A nanobody against the DUF6916 domain-containing protein from Hahella

The binder covers a patch of β-strands and adjoining loops on the DUF6916 domain-containing protein from Hahella. On this surface, hydrophobic side chains lie among lysines and acidic residues.

Target sequence: MFTHDQFQSNQDKTFYATYDSSQPPLELTLVEVSDKKELGGGFESFSVIFKAGKDKGLMPQQTCAVKNDNCGAHDIFIVPVAEKDDCYLYESVFSYKVGN

Starting nanobody (VHH) sequence: EVQLVESGGGLVKPGGSLRLSCAASGFTLRWNVMAWFRQAPGKEREFVSKIGFLYITKYADSVKGRFTISRDNAKNSLYLQMNSLRAEDTAVYYCARLRDFWSGDEWIWGQGTLVTVSS

Computed backbone of the complex, before any changes:
């Protein structure tokens, strides 16, 4: 799983989402990382926002392989949350037990 | 049409407080980066504060600890609470929305509201 520190260290960097092996990866730019929030039971949560250009259309919500040159590759669930003039915004939410 | 209308400016004594409001129309605040800038007479417009999608805030060093940015998505409004005001805070204050996400540094500006801090 990507860690909160990995995302914070890679603000404004490119992540690559592969959800169709017959197509080039979608370029995602990490634009915001939330603070951590305690959920109780030893769990924490945080969210991140990505942006992508519109040239490849809207990616529907799904789990896909996402990689970054600094953080490696992980399967993450990505949800489109907004359409802007020049981009789409996507959100991923991470929940995990503290100490893992 | 995207519009940003500031209000709440006025004359206030040093050490006083003032709350600025910015009513947004033509778009929803929820998925926009919003900011306050200010411009004193004879000076360039300068950054004051911004707030992101996930409520992450940033402040210019000169206002940190005295000013608080907030937003109310239900009212589609942005606020700036200004405490411990000083003469150097005198300026026209502008509400701003980040124009696009790809270029990173263009803003859509409001009309401005004048804040005068004077004895």
């Amino acid at each position: 799983m990507f860690t909160h520190d990995q995302f914070q260290s890679n603000q404004d960097k490119t992540f690559y989402a592969t959800y169709d092996s017959s197509q080039p990866p979608l370029e995602l730019t990490l634009v915001e990382v939330s603070d951590k929030k305690e959920l109780g039971g030893g769990f924490e949560s945080f969210s991140v926002i990505f942006k992508a250009g519109k040239d490849k259309g809207l990616m529907p919500q799904q789990t896909c392989a996402v990689k970054n040159d600094n953080c490696g590759a992980h399967d993450i669930f990505i949800v489109p949350v907004a359409e802007k003039d020049d981009c789409y915004l996507y959100e991923s939410v991470f929940s995990y037990k503290v100490g893992n | 049409e995207v519009q940003l209308v500031e209000s709440g400016g006025g004359l206030v004594k040093p050490g006083g407080s003032l709350r600025l409001s910015c009513a947004a129309s033509g778009f929803t605040l929820r998925w926009n980066v919003m900011a306050w800038f200010r411009q004193a007479p004879g000076k360039e417009r300068e950054f004051v504060s911004k707030i992101g999608f996930l409520y992450i805030t940033k402040y210019a060093d000169s206002v940190k600890g005295r000013f608080t940015i907030s937003r109310d998505n239900a009212k589609n409004s942005l606020y700036l609470q200004m405490n411990s005001l000083r003469a150097e805070d005198t300026a026209v204050y502008y509400c701003a929305r980040l124009r696009d996400f790809w270029s990173g540094d263009e803003w859509i500006w409001g009309q401005g509201t004048l804040v005068t801090v004077s004895s």

Residues are numbered sequentially along each chain, without an antibody numbering scheme. All structures and effects on binding described here are inferred by computation, and none is measured.

At the start, the binder's CDR1 lays W31 against target I49, V81, A82 and L89. CDR2 meets the target around E32, S34 and I49, while CDR3 reaches target K51, D86 and C87. Each trial is compared with the baseline, the best design so far, which is initially this starting sequence.

Trial 1. L54V, in CDR2, is predicted to destabilize the complex greatly. Binder L54 rests against target E32, S34, S47, V48 and I49 and makes a backbone hydrogen bond to E32. Valine is shorter and branches at the β-carbon, next to the backbone, so it may fit this spot poorly. The variant has no reliable modelled position on the target, which leaves its contacts unknown.

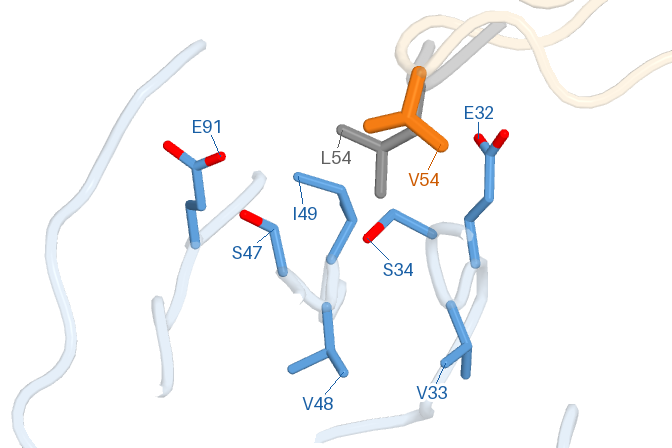
L54V is overlaid on the earlier design's pose near target E32, S34 and I49, with the old side chain gray, the new one orange and target residues blue. Only one of the repeated predictions is pictured each time, with dashes for its possible hydrogen bonds; the description keeps to bonds found in a majority of the models.

Trial 2. With F53H/L54S, predicted affinity decreases sharply. Binder F53 normally touches target E32, I49 and L89, so it shares the cover of I49 with L54. Making both CDR2 residues polar plausibly removes that hydrophobic cover, although no dependable complex emerges to show it.

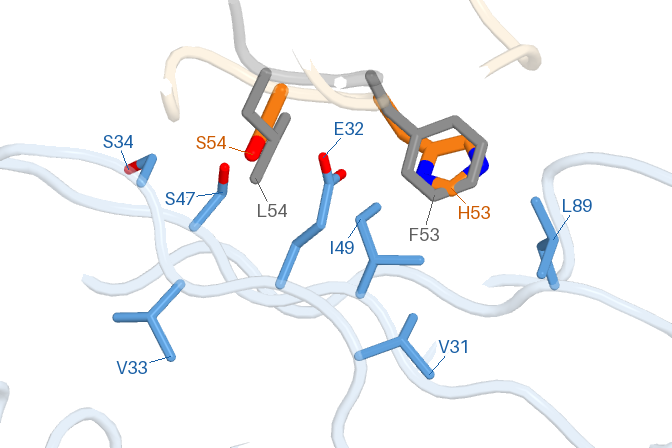
F53H/L54S is shown with target E32, S34, I49 and L89.

Trial 3. W31M/F53H also brings a large decrease in predicted affinity. The binder's two original rings, one from CDR1 and one from CDR2, converge on target I49 and L89. Smaller replacements may leave those residues exposed, but the variant cannot be placed with confidence and the two effects cannot be separated.

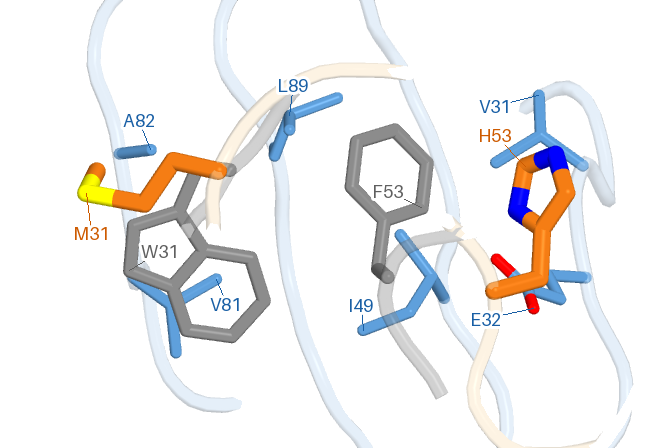
W31M/F53H is superimposed on the earlier pose beside target I49, V81, A82 and L89.

Trial 4. G52D/F101Y is predicted to be strongly destabilizing, and its docking is uncertain. Binder G52, in CDR2, only grazes target E32, where an aspartate could bring crowding and charge repulsion. In CDR3, F101 lies against target K51, C87 and L89, and tyrosine adds a hydroxyl to that ring. Either mutation could contribute.

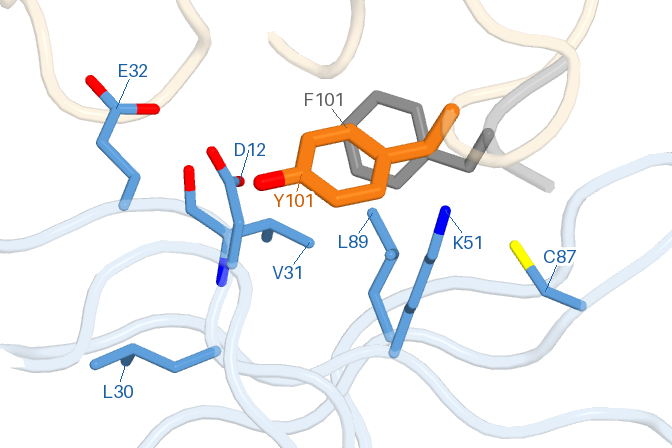
F101Y is laid onto the earlier pose near target K51, C87 and L89.

Trial 5. Predicted affinity decreases steeply for W31I/D100H, with no trustworthy pose. Replacing binder D100 in CDR3 removes a negative charge close to target D86, which in principle could help. Any such benefit may be outweighed by losing the broad tryptophan ring over target I49, V81, A82 and L89.

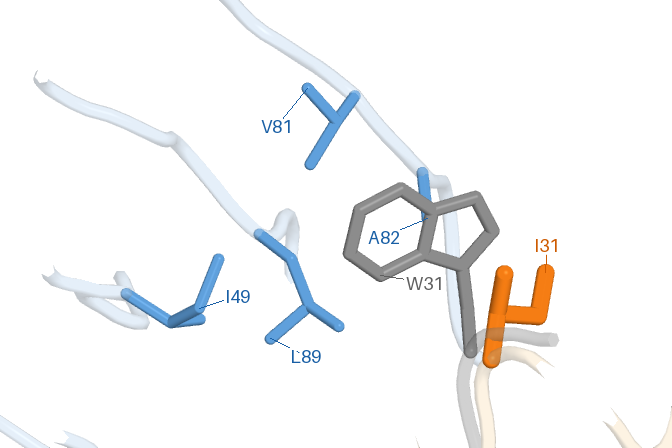
W31I is set on the earlier pose among target I49, V81, A82 and L89.

Trial 6. L54I is predicted to destabilize the complex severely, leaving the binding geometry unresolved. Isoleucine matches leucine in size and hydrophobicity but shares valine's β-branch. Together with trial 1, this suggests that the target surface between S34 and I49 is sensitive to side-chain shape.

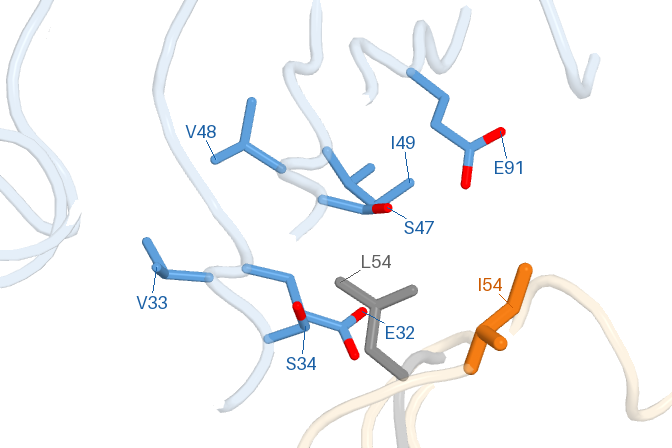
L54I appears with target E32, S34, S47, V48 and I49.

Trial 7. For W31V/F101V, the decrease in predicted affinity is large. Both original binder rings contact target L89, with W31 extending to target V81 and A82, and F101 to target K51 and C87. Two valines probably cannot span that area, though there is no credible arrangement to inspect.

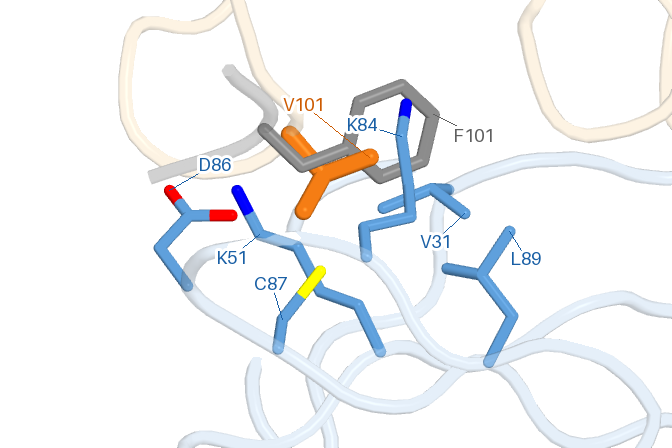
F101V is drawn with target K51, C87 and L89.

Trial 8. G52Y alone greatly decreases predicted affinity, and the binder finds no convincing placement. The glycine hardly contacts target E32, so lost packing is an unlikely explanation. More plausibly, CDR2 needs the empty space or the backbone freedom that glycine provides.

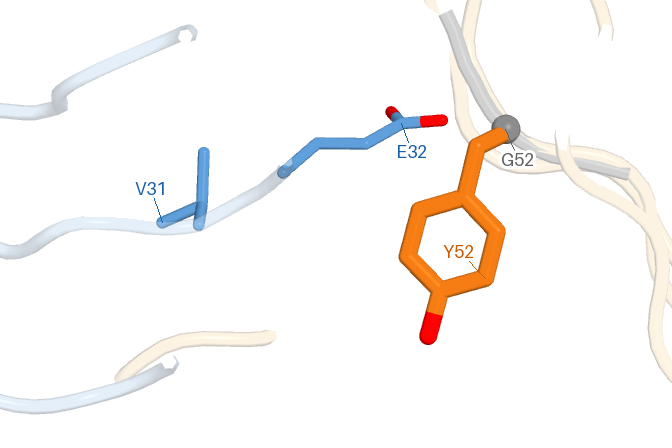
G52Y is overlaid on the earlier pose next to target V31 and E32.

Trial 9. N32W/L54H is expected to destabilize the complex heavily. Binder N32, in CDR1, hydrogen-bonds to target K84, and tryptophan replaces its small amide with a bulky ring. Histidine puts a polar ring where leucine meets target V48 and I49. Both are plausible liabilities, but the modelled complex is too uncertain to distinguish them.

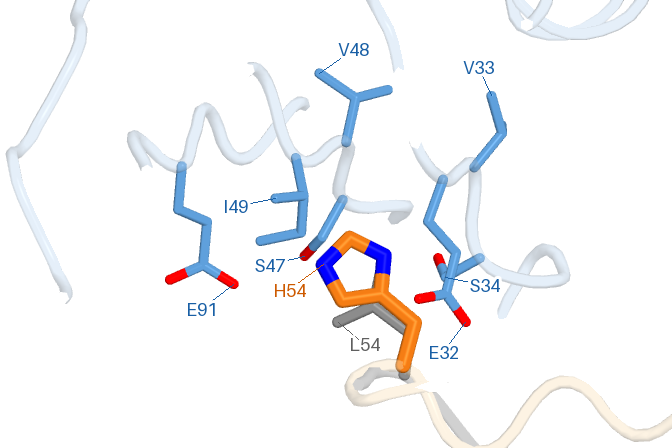
L54H is superimposed on the earlier pose near target S34, V48 and I49.

Trial 10. W102F, in CDR3, is predicted to stabilize the complex. Phenylalanine keeps the tryptophan's contacts with target K51, A52, G53 and C87, and it leans on D86 where there was a backbone hydrogen bond. The smaller ring may settle more easily here, though the contacts do not clearly explain the gain. W102F enters the baseline.

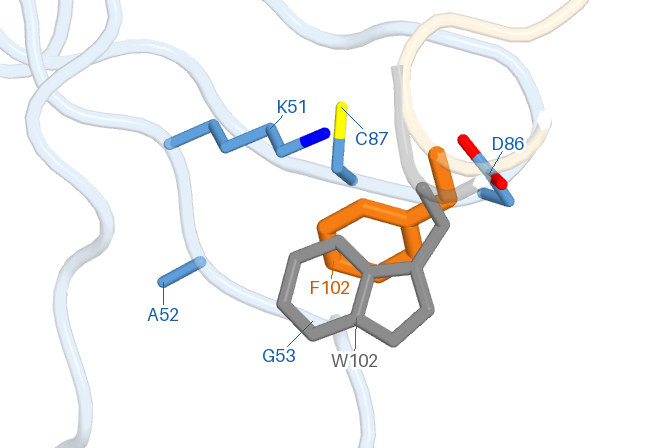
W102F is shown among target K51, A52, G53, D86 and C87.

Trial 11. With F53M/R99K, predicted affinity increases greatly. Binder M53 retains the backbone hydrogen bond to target E32 and the contacts with I49 and L89, while giving up the ring's packing against target V31 and E32. In CDR3, K99 stays peripheral, skimming target D85 and now D86. Elsewhere, binder F101 gains contacts with target K84 and C87 and a backbone hydrogen bond to D86, while binder W31 loses target L89. Flexible methionine may let the loops seat better, but neither mutation is tested alone. Both are carried forward.

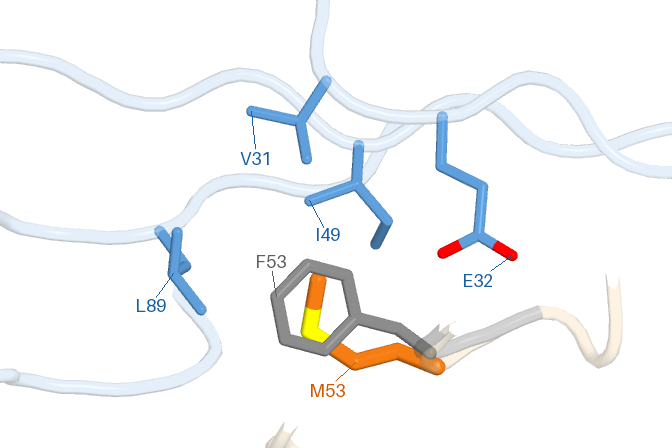
F53M appears beside target V31, E32, I49 and L89.

Trial 12. N32D/F101W increases predicted affinity. Binder D32 turns the hydrogen bond with target K84 into a salt bridge. W101 keeps its backbone hydrogen bonds to target K51 and D86 and adds D86 to its packing against K84, C87 and L89. Binder F102 also gains contact with D86, although M53 loses target L89 and binder R97 now lies near the like-charged K84. Charge pairing and a broader ring could each help, and both mutations join the baseline.

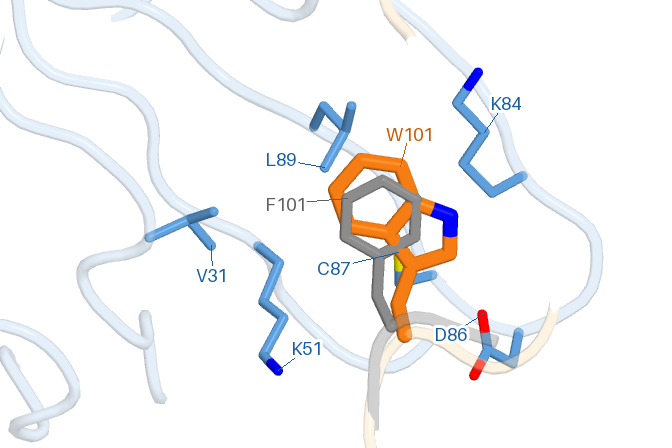
F101W is drawn with target K51, K84, D86, C87 and L89.

Trial 13. M53Y/I56R is predicted to destabilize the complex substantially. Tyrosine restores an aromatic ring against target V31, E32, I49 and L89. Binder I56, in CDR2, touches target E32 and S34, whereas arginine here keeps only E32. Binder W101 also loses its packing against target K84 and L89, so extra contact in one loop may come at the expense of another.

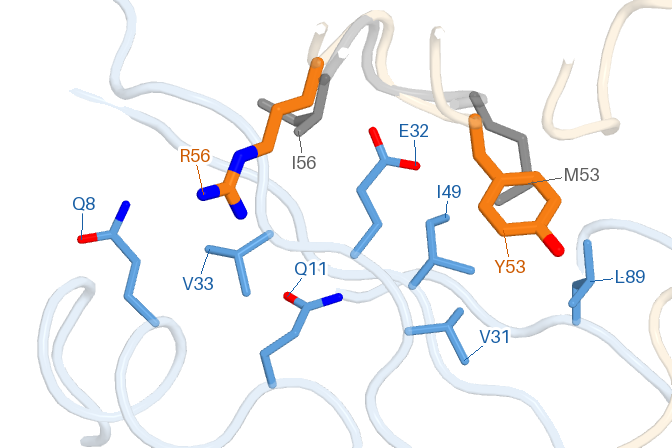
M53Y/I56R is shown with target V31, E32, V33, I49 and L89.

Trial 14. D32G causes a steep decrease in predicted affinity. Glycine scarcely reaches target K84, so the salt bridge disappears, and a new hydrogen bond from binder W31 to the backbone of target V81 does not compensate. This single mutation supports a role for the charge pair, although glycine may also loosen CDR1.

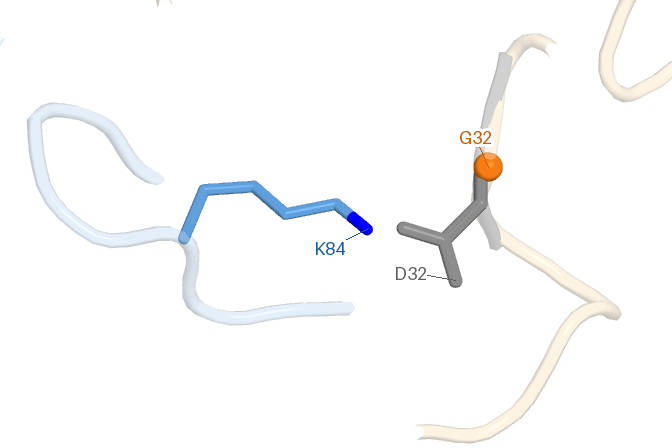
D32G is pictured with target K84.

Trial 15. I56R/W101Y leaves predicted affinity essentially unchanged. This time binder R56 contacts target E32, V33 and S34 and forms a salt bridge with D35. Y101 keeps both backbone hydrogen bonds but no longer packs against target D86. Binder M53 and L54 pick up target L89 and V33 respectively, while binder D100 approaches the like-charged target D85. Gains and losses may cancel, and neither mutation is kept. Since R56 is tolerated here, M53Y becomes the likelier cause of the loss in trial 13.

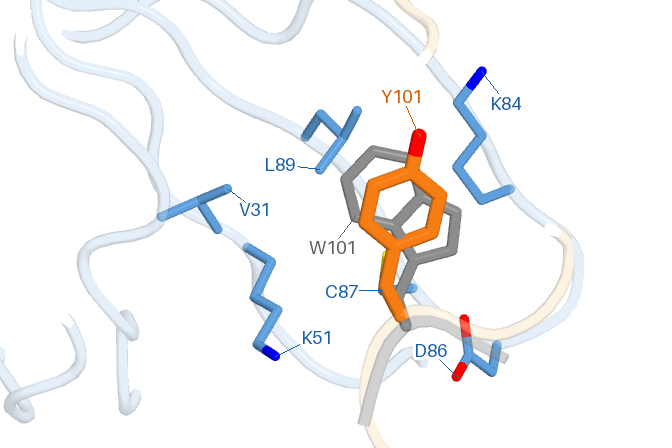
W101Y appears among target K51, K84, D86, C87 and L89.

Trial 16. L54T is predicted to destabilize the complex. Threonine adds a hydrogen bond to target E32 but loses leucine's contacts with S47 and V48, and binder Y55 and I56 lose their backbone hydrogen bonds to E32. As with valine and isoleucine, a β-branched residue seems a poor fit, here apparently disturbing the neighboring backbone.

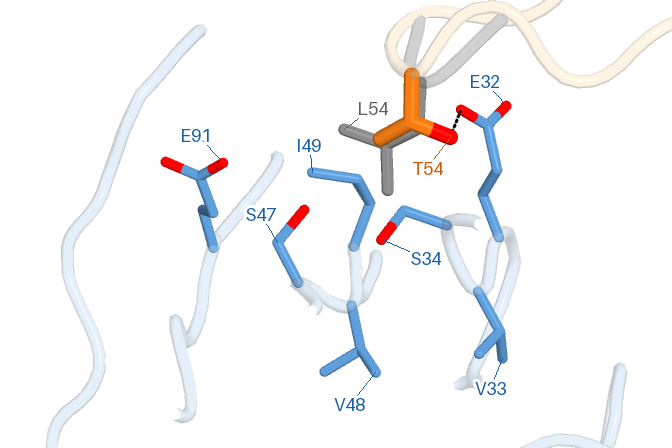
L54T is shown beside target E32, S34, S47, V48 and I49.

Trial 17. Predicted affinity decreases sharply with G52N/I56Y, and no reliable binding mode is found. Asparagine adds a side chain close to target E32, while tyrosine enlarges the residue lying against E32 and S34. Crowding of CDR2 is a reasonable inference, consistent with the earlier replacements of binder G52.

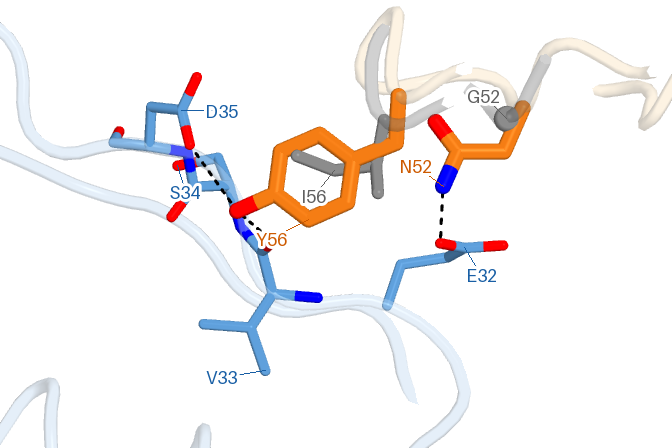
G52N/I56Y is drawn with target E32, V33, S34 and D35.

Trial 18. G52S/F102R is predicted to destabilize the complex greatly. Serine hydrogen-bonds to target E32, but binder Y55 and I56 lose their backbone bonds to that residue, and I56 its packing there too. R102 makes no lasting contact, whereas phenylalanine covers target K51, G53, D86 and C87. Repulsion from K51 may play a part, but both loops suffer and neither mutation can be singled out.

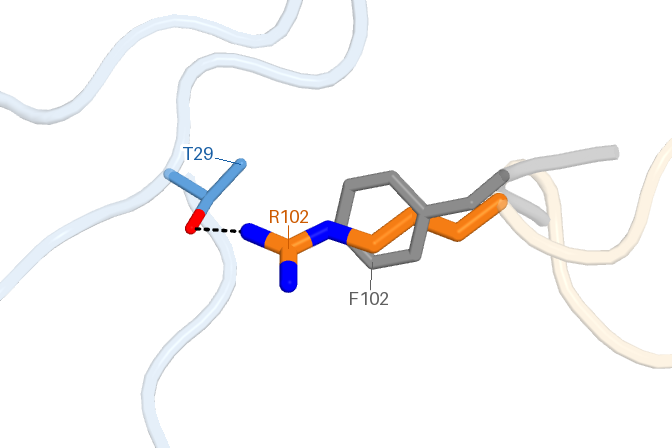
F102R is shown with target T29, with the old binder laid onto the new pose.

The best design overall is the baseline set in trial 12, carrying N32D/F53M/R99K/F101W/W102F. Its predicted affinity is far higher than that of the start, and its interface is modelled with confidence.

Final sequence: EVQLVESGGGLVKPGGSLRLSCAASGFTLRWDVMAWFRQAPGKEREFVSKIGMLYITKYADSVKGRFTISRDNAKNSLYLQMNSLRAEDTAVYYCARLKDWFSGDEWIWGQGTLVTVSS

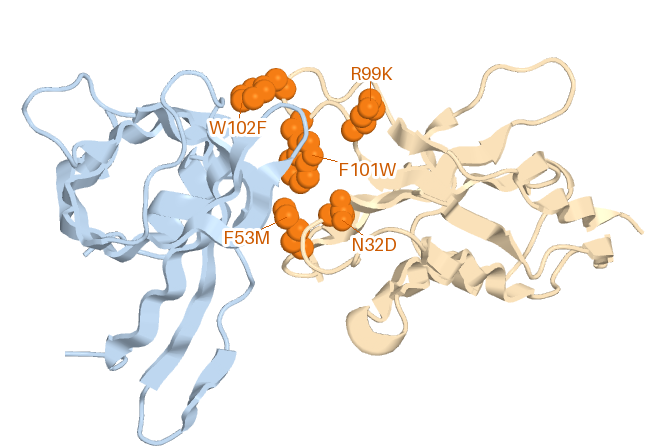
The whole final complex is shown with the target pale blue, the binder pale orange and the side chains that differ from the start as orange spheres.

Against this target, the predictions favor well-shaped hydrophobic side chains supported by backbone hydrogen bonds and a charge pair. In CDR1, that means a broad ring, W31, over target I49, V81 and A82, and an acidic residue at binder position 32 facing target K84. In CDR2, they favor glycine at 52, flexible methionine at 53 and leucine at 54, with the backbone of residues 53 to 56 bonded to target E32. In CDR3, they favor aromatics: tryptophan at 101 against target K84, C87 and L89, with tyrosine possibly tolerated, and phenylalanine at 102 against target K51 and G53. The preferences at binder positions 31, 53 and 101 rest on paired mutations and are less certain.

The predictions disfavor adding a side chain at binder position 52, putting β-branched or polar residues at 54, removing the acid at 32, and trading the rings at 31, 101 or 102 for nonaromatic residues. They also argue against gaining a side-chain hydrogen bond to target E32 at the cost of the backbone bonds that hold CDR2 there.